# Side-chain replacements in a nanobody against a PAS fold-4 protein

The target was a PAS fold-4 domain-containing protein from unclassified Betaproteobacteria.

Target sequence: MPILIVDTEGTLIFYNDPAEVILDQRFEETGEMPADEWSGLFAVADEARNPIAQEDRPMMMALSERKPFSRTVWMRCSHREWRHVSITAFPLVGEGGQFLGAQMIFWEV

Starting nanobody, numbered sequentially along the chain: QVQLQESGGGLVQAGSSLRLACAATGSTFIFDIMGWYRQAPGKQRGMVAIIPSDGTAEYADSVKGRFTISRDNAKNTVYLQMNSLKPEDTATYYCHAHKVNIRRKVVRLDEYWGQGTQVTVSS

Here is the predicted structure of the unmutated complex.
């Protein structure tokens, strides 16, 4: 299952091996990335192929609203082909209710 | 040690229903996500349904309206109600769970898989 994890600032702090297949990048090579850097690697569009603004993408909405968001989108990394993916993003909350960031799962549909 | 144990698989006719259950033992925490995946022979393992701890379920398009995932956090158990089964639903169904831990700026993703339960749907 592909997984991305961001901190409270939106910095990408982890993604797993299955996510590397979809994103066509290895976490061991990229490491942590600020929100504007990693979000800039992707183009994201709705079902009608209209671009989705960065602040409206599921991960950013989960961070800003601290609620789960799910959406099916078209997604492309760099110069690769578009992939039709379903995304679910939701907040990471620690033991005392502390907001820690967000995680996102996605799969090609 | 955390172990996931599936139950409820079997051989049924098309149009029938089955209910899968997956119990997690050896854990005192609530998983961030529990879910069901399936793999038919010669195919890649694919997501069927997932449910985060807040109860918002997501489904593969091929099962929407027919399958319902639910979880009981007190029993550490996830269920898949499969209605209107079709021959193309034939697969090994795997329970999956994961937990994200962040300690001292280190992210640890702990993933767990069951051994799988066979679902066979005959025409």
């Amino acid at each position: 299952m592909p997984i991305l994890i961001v901190d409270t600032e939106g910095t990408l702090i982890f993604y797993n091996d299955p996510a590397e297949v979809i994103l066509d990048q290895r976490f061991e090579e990229t490491g942590e990335m600020p929100a504007d850097e990693w979000s800039g690697l992707f183009a994201v569009a709705d079902e009608a192929r209209n671009p989705i603004a960065q602040e409206d993408r599921p991960m950013m909405m989960a961070l800003s609203e601290r609620k789960p968001f799910s959406r099916t989108v078209w997604m492309r990394c760099s110069h690769r082909e578009w992939r039709h993916v379903s995304i679910t993003a939701f907040p990471l909350v620690g033991e005392g209710g502390q907001f820690l960031g967000a995680q996102m799962i996605f799969w090609e549909v | 040690q955390v172990q996931l144990q599936e139950s409820g698989g079997g051989l049924v006719q098309a149009g029938s229903s089955l209910r899968l259950a997956c119990a997690a033992t050896g854990s005192t925490f609530i998983f961030d996500i529990m879910g069901w995946y399936r793999q038919a022979p010669g195919k890649q393992r694919g997501m069927v349904a997932i449910i985060p701890s807040d109860g918002t379920a997501e489904y593969a398009d091929s099962v929407k309206g027919r399958f319902t995932i639910s979880r009981d956090n007190a029993k550490n158990t996830v269920y898949l109600q499969m209605n209107s089964l079709k021959p193309e639903d034939t697969a090994t169904y795997y329970c999956h769970a994961h937990k994200v831990n962040i300690r001292r700026k280190v992210v640890r993703l702990d993933e767990y898989w069951g051994q799988g339960t066979q679902v066979t749907v005959s025409s």

All structures and effects on binding described here were computed predictions, not measurements.

## Mutant 1: E58->Y

The E58->Y mutant was expected to bind about as tightly as the starting design, which remained the incumbent. In CDR2, glutamate had hydrogen-bonded to target S70. Tyrosine gave up that bond but lay against target S70, T88 and F90, apparently an even trade.

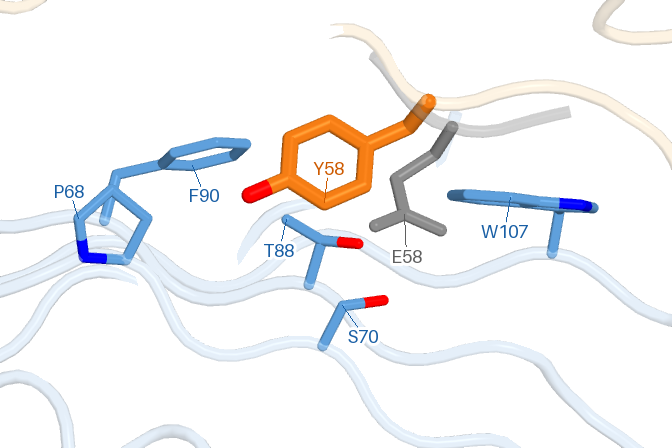
E58->Y near target S70, T88 and F90, with the old side chain gray, the new one orange and target residues blue. In every panel, a dashed line is a polar contact in that particular model; some don't hold up in repeat predictions, and the text doesn't count them.

## Mutant 2: I33->Y/V100->L

Together, I33->Y/V100->L sharply lowered predicted affinity. Binder I33 in CDR1 had rested on target F90, and V100 in CDR3 on target I5 and L92. The mutant could not be placed reliably. Larger side chains may have crowded these hydrophobic contacts, but neither replacement was tested alone.

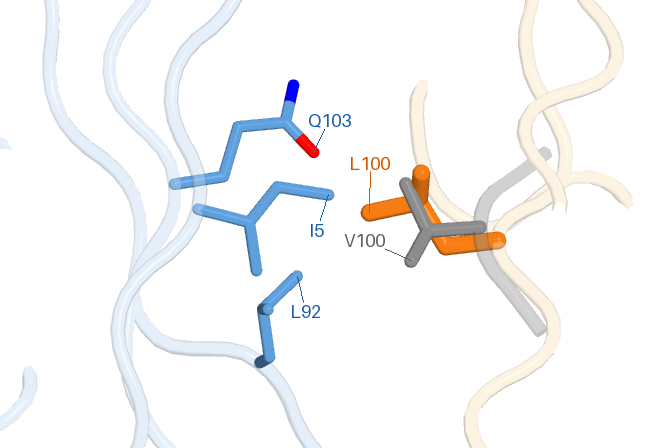
V100->L beside target I5, L92 and Q103.

## Mutant 3: D32->H

For predicted binding, D32->H was detrimental. This CDR1 aspartate had only grazed target F90 and Q103, and the histidine mutant had no dependable binding geometry, so the contacts left the loss unexplained.

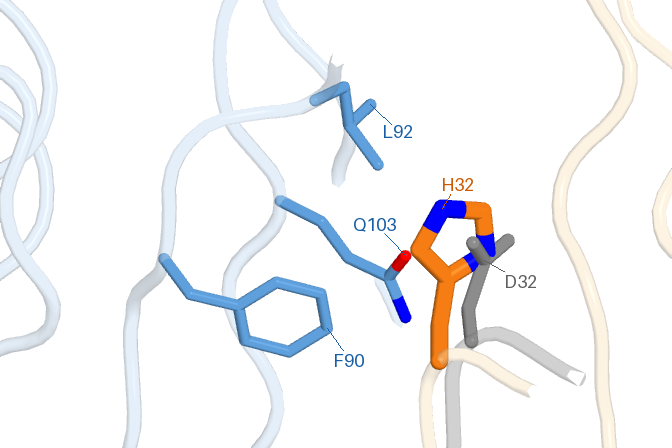
D32->H beside target F90, L92 and Q103.

## Mutant 4: P52->L

The P52->L replacement helped modelled binding and gave a new incumbent. In CDR2, proline had touched target F90, whereas leucine reached P68 too, its longer nonpolar side chain plausibly bridging both rings. Binder T56 also met target P68, while binder D32 settled against target F90 and hydrogen-bonded to Q103.

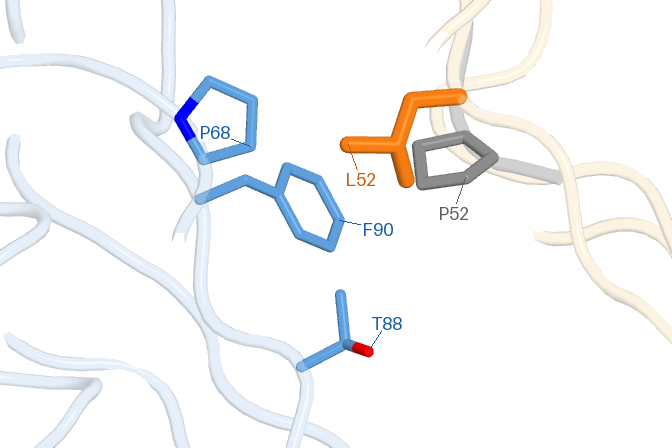
P52->L beside target P68, T88 and F90.

## Mutant 5: L52->R/L109->M

Under L52->R/L109->M, predicted affinity fell steeply. Binder L52 had contacted target P68 and F90, and L109 in CDR3 had covered target I3 and F14. No trustworthy complex emerged. Placing a charge against nonpolar rings was a possible cause, although methionine could have contributed.

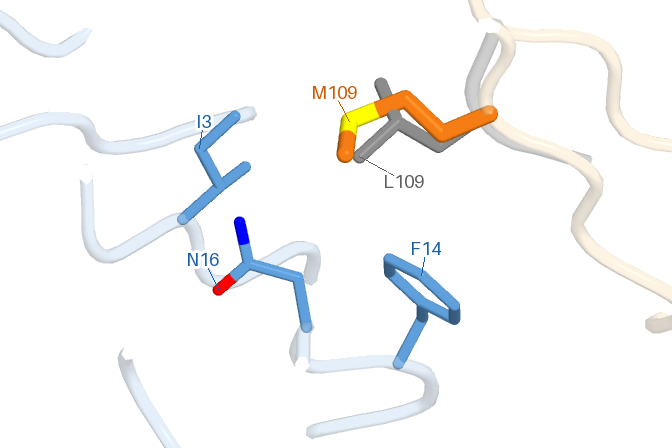
L109->M beside target I3, F14 and N16.

## Mutant 6: I33->V/E58->Y/I102->L

With I33->V/E58->Y/I102->L swapped in, the nanobody became a stronger predicted binder and the new incumbent. Binder V33 kept target F90 but lost I105. Y58 exchanged the hydrogen bond to target S70 for broader contact across P68, S70 and T88. In CDR3, L102 added target I13 to L92 and L100.

Elsewhere, binder V100 reached target Q103 and binder E111 hydrogen-bonded to the backbone of target M1, while binder D32 left target F90. Tyrosine had been neutral in the starting design, but the gain here could not be assigned to any one replacement.

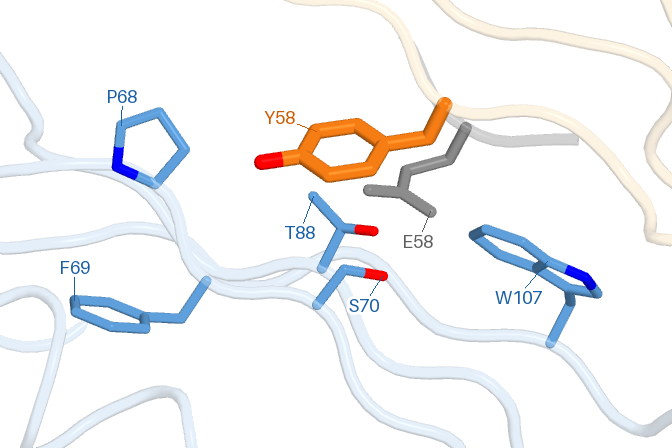
E58->Y beside target P68, S70 and T88.

## Mutant 7: H98->V

The H98->V mutant was expected to bind far more weakly than the incumbent. This CDR3 histidine had leaned on target I3 and hydrogen-bonded to Q103, and with valine no convincing placement was found. A short aliphatic side chain cannot supply that bond, which probably contributed.

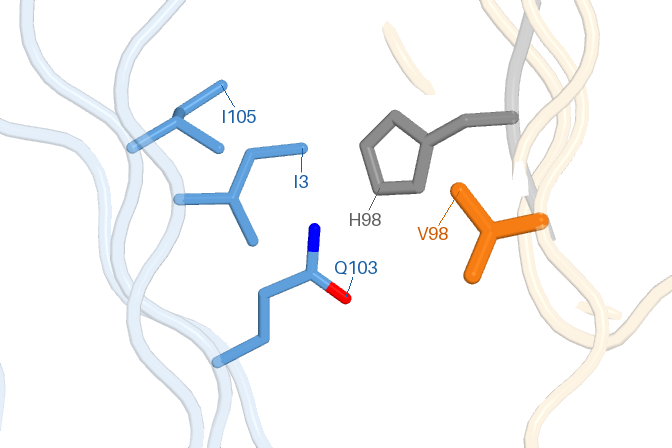
H98->V beside target I3, Q103 and I105.

## Mutant 8: T56->I/H98->L

The pair T56->I/H98->L lowered computed affinity. Binder position 56 in CDR2 only skimmed target P68 with either residue. L98 preserved contact with target I3 but not the bond to Q103, again suggesting that histidine's polarity mattered. Binder I50 and V107 also lost target I105 and I13, respectively, although binder K105 gained a salt bridge to target E32.

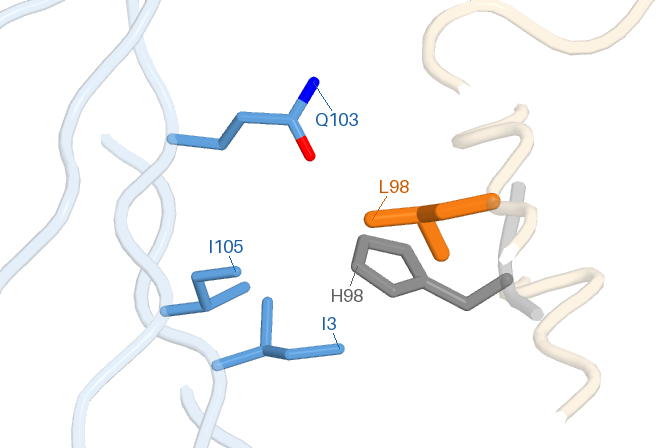
H98->L beside target I3, Q103 and I105.

## Mutant 9: L102->M

As far as predicted binding went, L102->M was neutral, and the incumbent kept leucine. Both side chains nestled against target I13, L92 and L100, suggesting that this patch accepted either of two similarly sized hydrophobic residues.

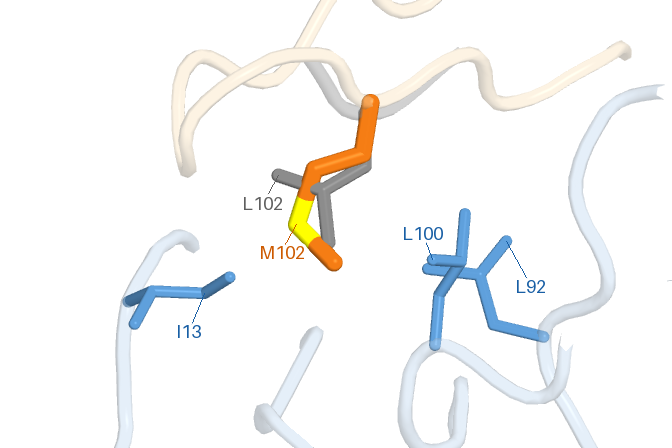
L102->M beside target I13, L92 and L100.

## Mutant 10: L102->E/L109->I

The L102->E/L109->I combination hurt modelled binding. Glutamate lost target I13 and L92 and only brushed L100, consistent with a charge avoiding a nonpolar patch. Isoleucine retained target I3 and F14 while exchanging N16 for I5. Binder D32 and V100 also lost their interactions with target Q103, and binder I50 withdrew from target T88.

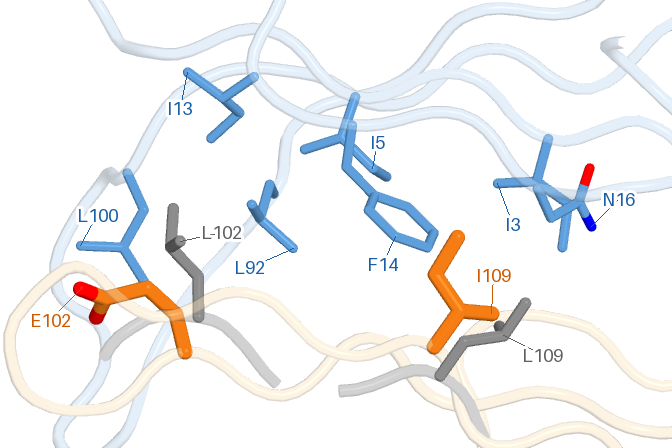
L102->E/L109->I with target I3, I5, I13, F14, L92 and L100.

## Mutant 11: I50->V/L52->G

Under I50->V/L52->G, predicted affinity hardly moved, and the incumbent stayed. In CDR2, V50 held target I105 but lost T88, while G52 lost target P68 and scarcely reached F90. Binder V100 also lost target Q103. However, binder Y58 now touched target F69 and hydrogen-bonded to the backbones of P68 and F69, perhaps compensating for the smaller side chains.

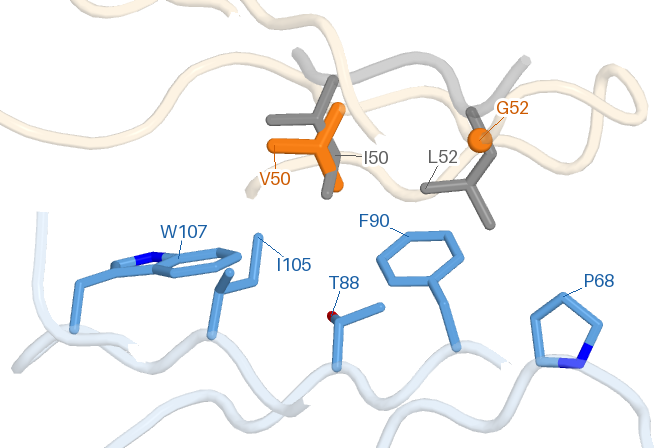
I50->V/L52->G with target P68, T88, F90 and I105.

## Mutant 12: D54->A/K105->R

Swapping in D54->A/K105->R produced a stronger predicted binder, which became the incumbent. In CDR2, D54 had been only marginally in touch with target P68, and alanine made no lasting contact. In CDR3, K105 had just skirted target E32, whereas arginine formed salt bridges with both D7 and E32. Its broad guanidinium group offered the likelier explanation, though the replacements were not separated.

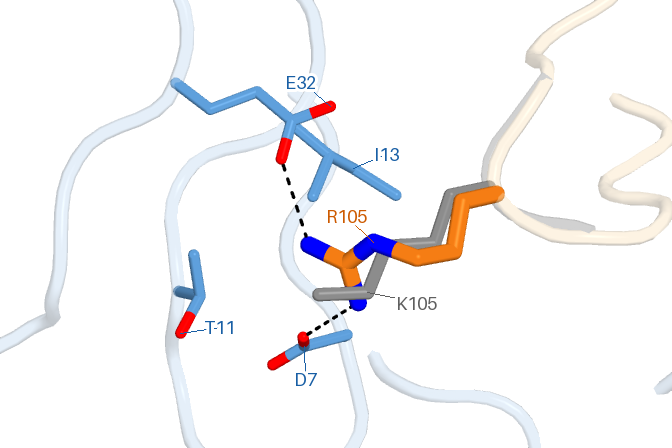
K105->R beside target D7, T11, I13 and E32.

## Mutant 13: D32->H/L52->H/L102->F

Compared with the incumbent, D32->H/L52->H/L102->F was expected to bind much more weakly. Binder H32 lost the hydrogen bond to target Q103, and H52 kept target F90 but lost P68. F102 still covered target I13, L92 and L100. Binder I50, R105 and E111 also lost interactions with target I105, D7 and M1, respectively, suggesting a disturbance across the interface.

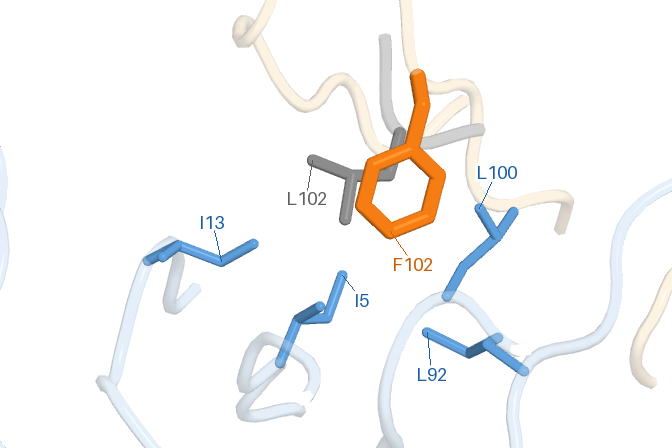
L102->F beside target I5, I13, L92 and L100.

## Mutant 14: L109->T/E111->D

Introducing L109->T/E111->D greatly reduced computed affinity. Threonine kept target I3 and F14 but lost N16, and offered less nonpolar surface. Aspartate, one methylene shorter than glutamate, lost the hydrogen bond to the backbone of target M1, plausibly through lack of reach. Binder D32 lost its bond to target Q103 and framework Y37 left target M1, although binder T56 and H98 gained contacts with target P68 and M1, respectively.

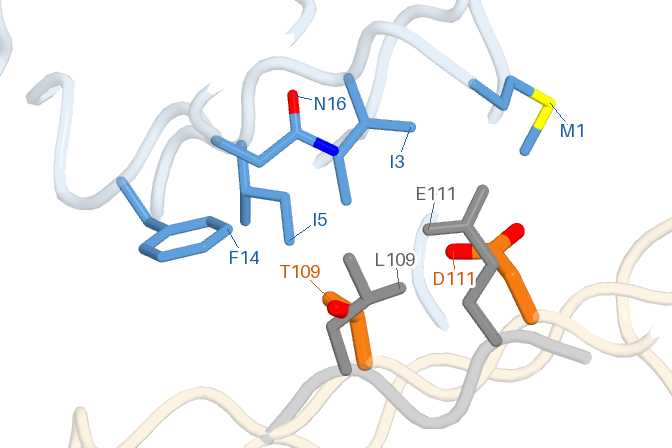
L109->T/E111->D with target M1, I3, F14 and N16.

## Mutant 15: L52->R/L102->N

For modelled binding, L52->R/L102->N was severely detrimental. Binder L52 had covered target P68 and F90, and L102 target I13, L92 and L100. The mutant's position on the target was uncertain. Both replacements put strongly polar groups where hydrophobic contacts had been, a probable mismatch.

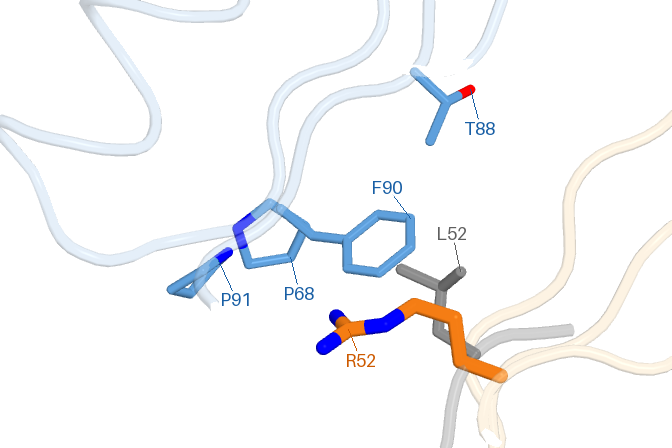
L52->R beside target P68, T88, F90 and P91.

## Mutant 16: I50->F/R104->N

The I50->F/R104->N pair helped predicted binding, and both replacements entered the incumbent. Binder I50 had contacted target I105 and W107, and phenylalanine extended that coverage to T88. Position 104 in CDR3 made no persistent contact before or after. The aromatic ring therefore seemed the likelier contributor, although removing a charge might also have mattered.

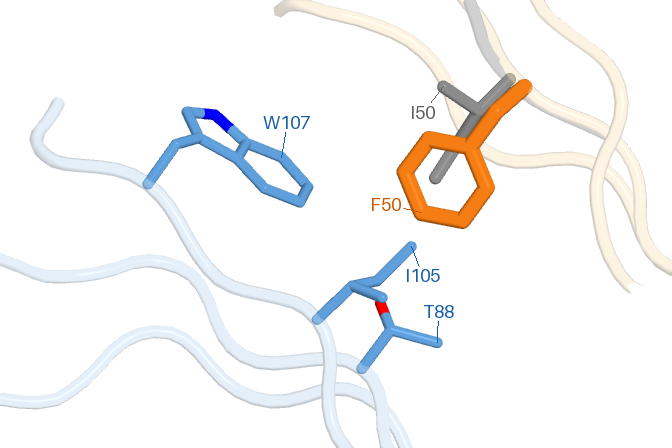
I50->F beside target T88, I105 and W107.

## Mutant 17: L52->V/R105->Y

Under L52->V/R105->Y, predicted affinity dropped sharply. The shorter valine kept target F90 but lost P68. Uncharged tyrosine could not maintain the salt bridges to target D7 and E32, probably a substantial part of the cost. Binder H98 gained target I105, while binder V100 lost target Q103.

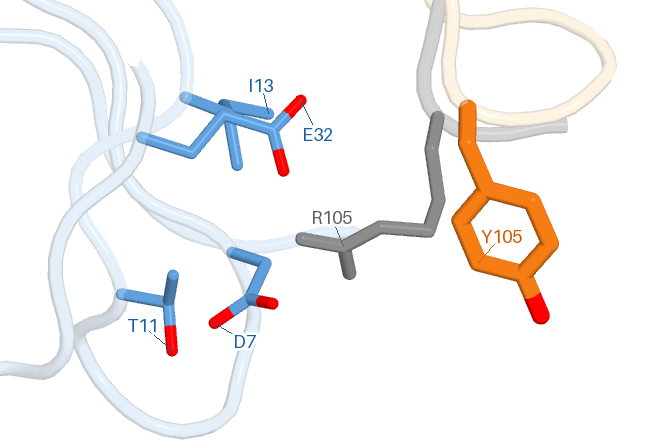
R105->Y beside target D7, T11, I13 and E32.

## Mutant 18: L52->I/T56->K/L102->V

With L52->I/T56->K/L102->V, the nanobody ended up a weaker predicted binder. I52 preserved contact with target P68 and F90, and K56 drew closer to target P68. V102, however, retained only target L92, and binder V100 lost target Q103. Valine may have been too short to reach target I13 and L100, though its effect was not isolated.

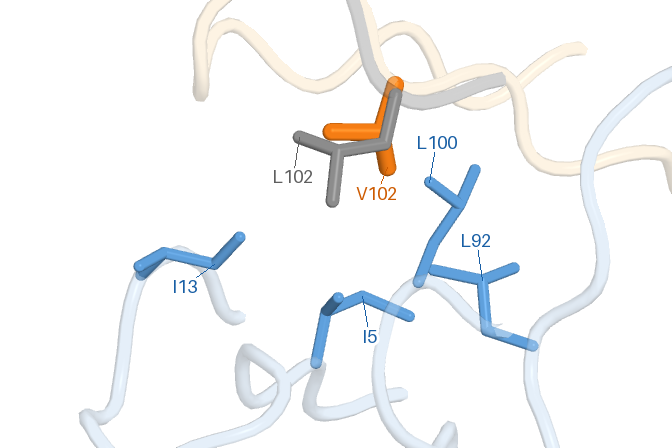
L102->V beside target I5, I13, L92 and L100.

## The final design and the target's preferences

Mutant 16 was the best design and was predicted to bind far better than the start. It carried I33->V/I50->F/P52->L/D54->A/E58->Y/I102->L/R104->N/K105->R.

Final sequence: QVQLQESGGGLVQAGSSLRLACAATGSTFIFDVMGWYRQAPGKQRGMVAFILSAGTAYYADSVKGRFTISRDNAKNTVYLQMNSLKPEDTATYYCHAHKVNLRNRVVRLDEYWGQGTQVTVSS

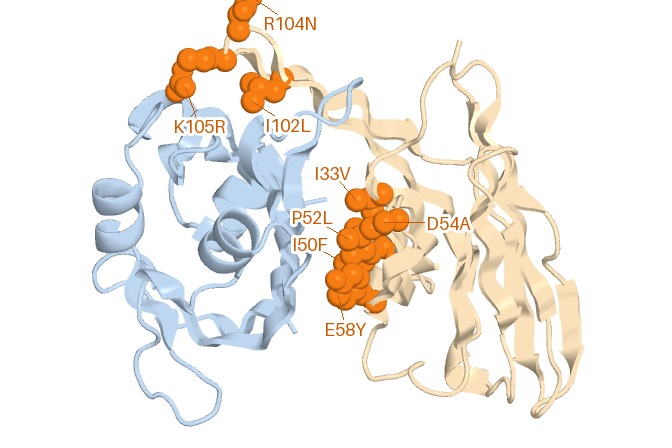
The final complex, with the target pale blue, the binder pale orange and side chains that differ from the start as orange spheres.

The predictions favored broad hydrophobic coverage of the target's strands. Binder F50 lay over target T88, I105 and W107, binder L52 spanned target P68 and F90, and binder V33 and Y58 met target F90 and S70/T88, respectively. Leucine at 52 was the only improvement shown in isolation, although glycine was tolerated there alongside V50. In CDR3, position 102 suited leucine or methionine against target I13, L92 and L100, while aliphatic V100, V107 and L109 covered the surface around target I3, I5 and F14. Binder Y37 and H96 on target M1, and M47 on target W107, were never varied.

Around this core, the predictions favored specific polar partners: binder D32 and H98 hydrogen-bonding to target Q103, and binder R105 pairing with target D7 and E32.

They argued most directly against histidine at binder position 32 and valine at 98. Combined replacements also cautioned, less conclusively, against arginine or histidine at 52, polar or short residues at 102, leucine at 98, tyrosine at 105, enlarging 33 and 100 together, and shortening 109 and 111 together.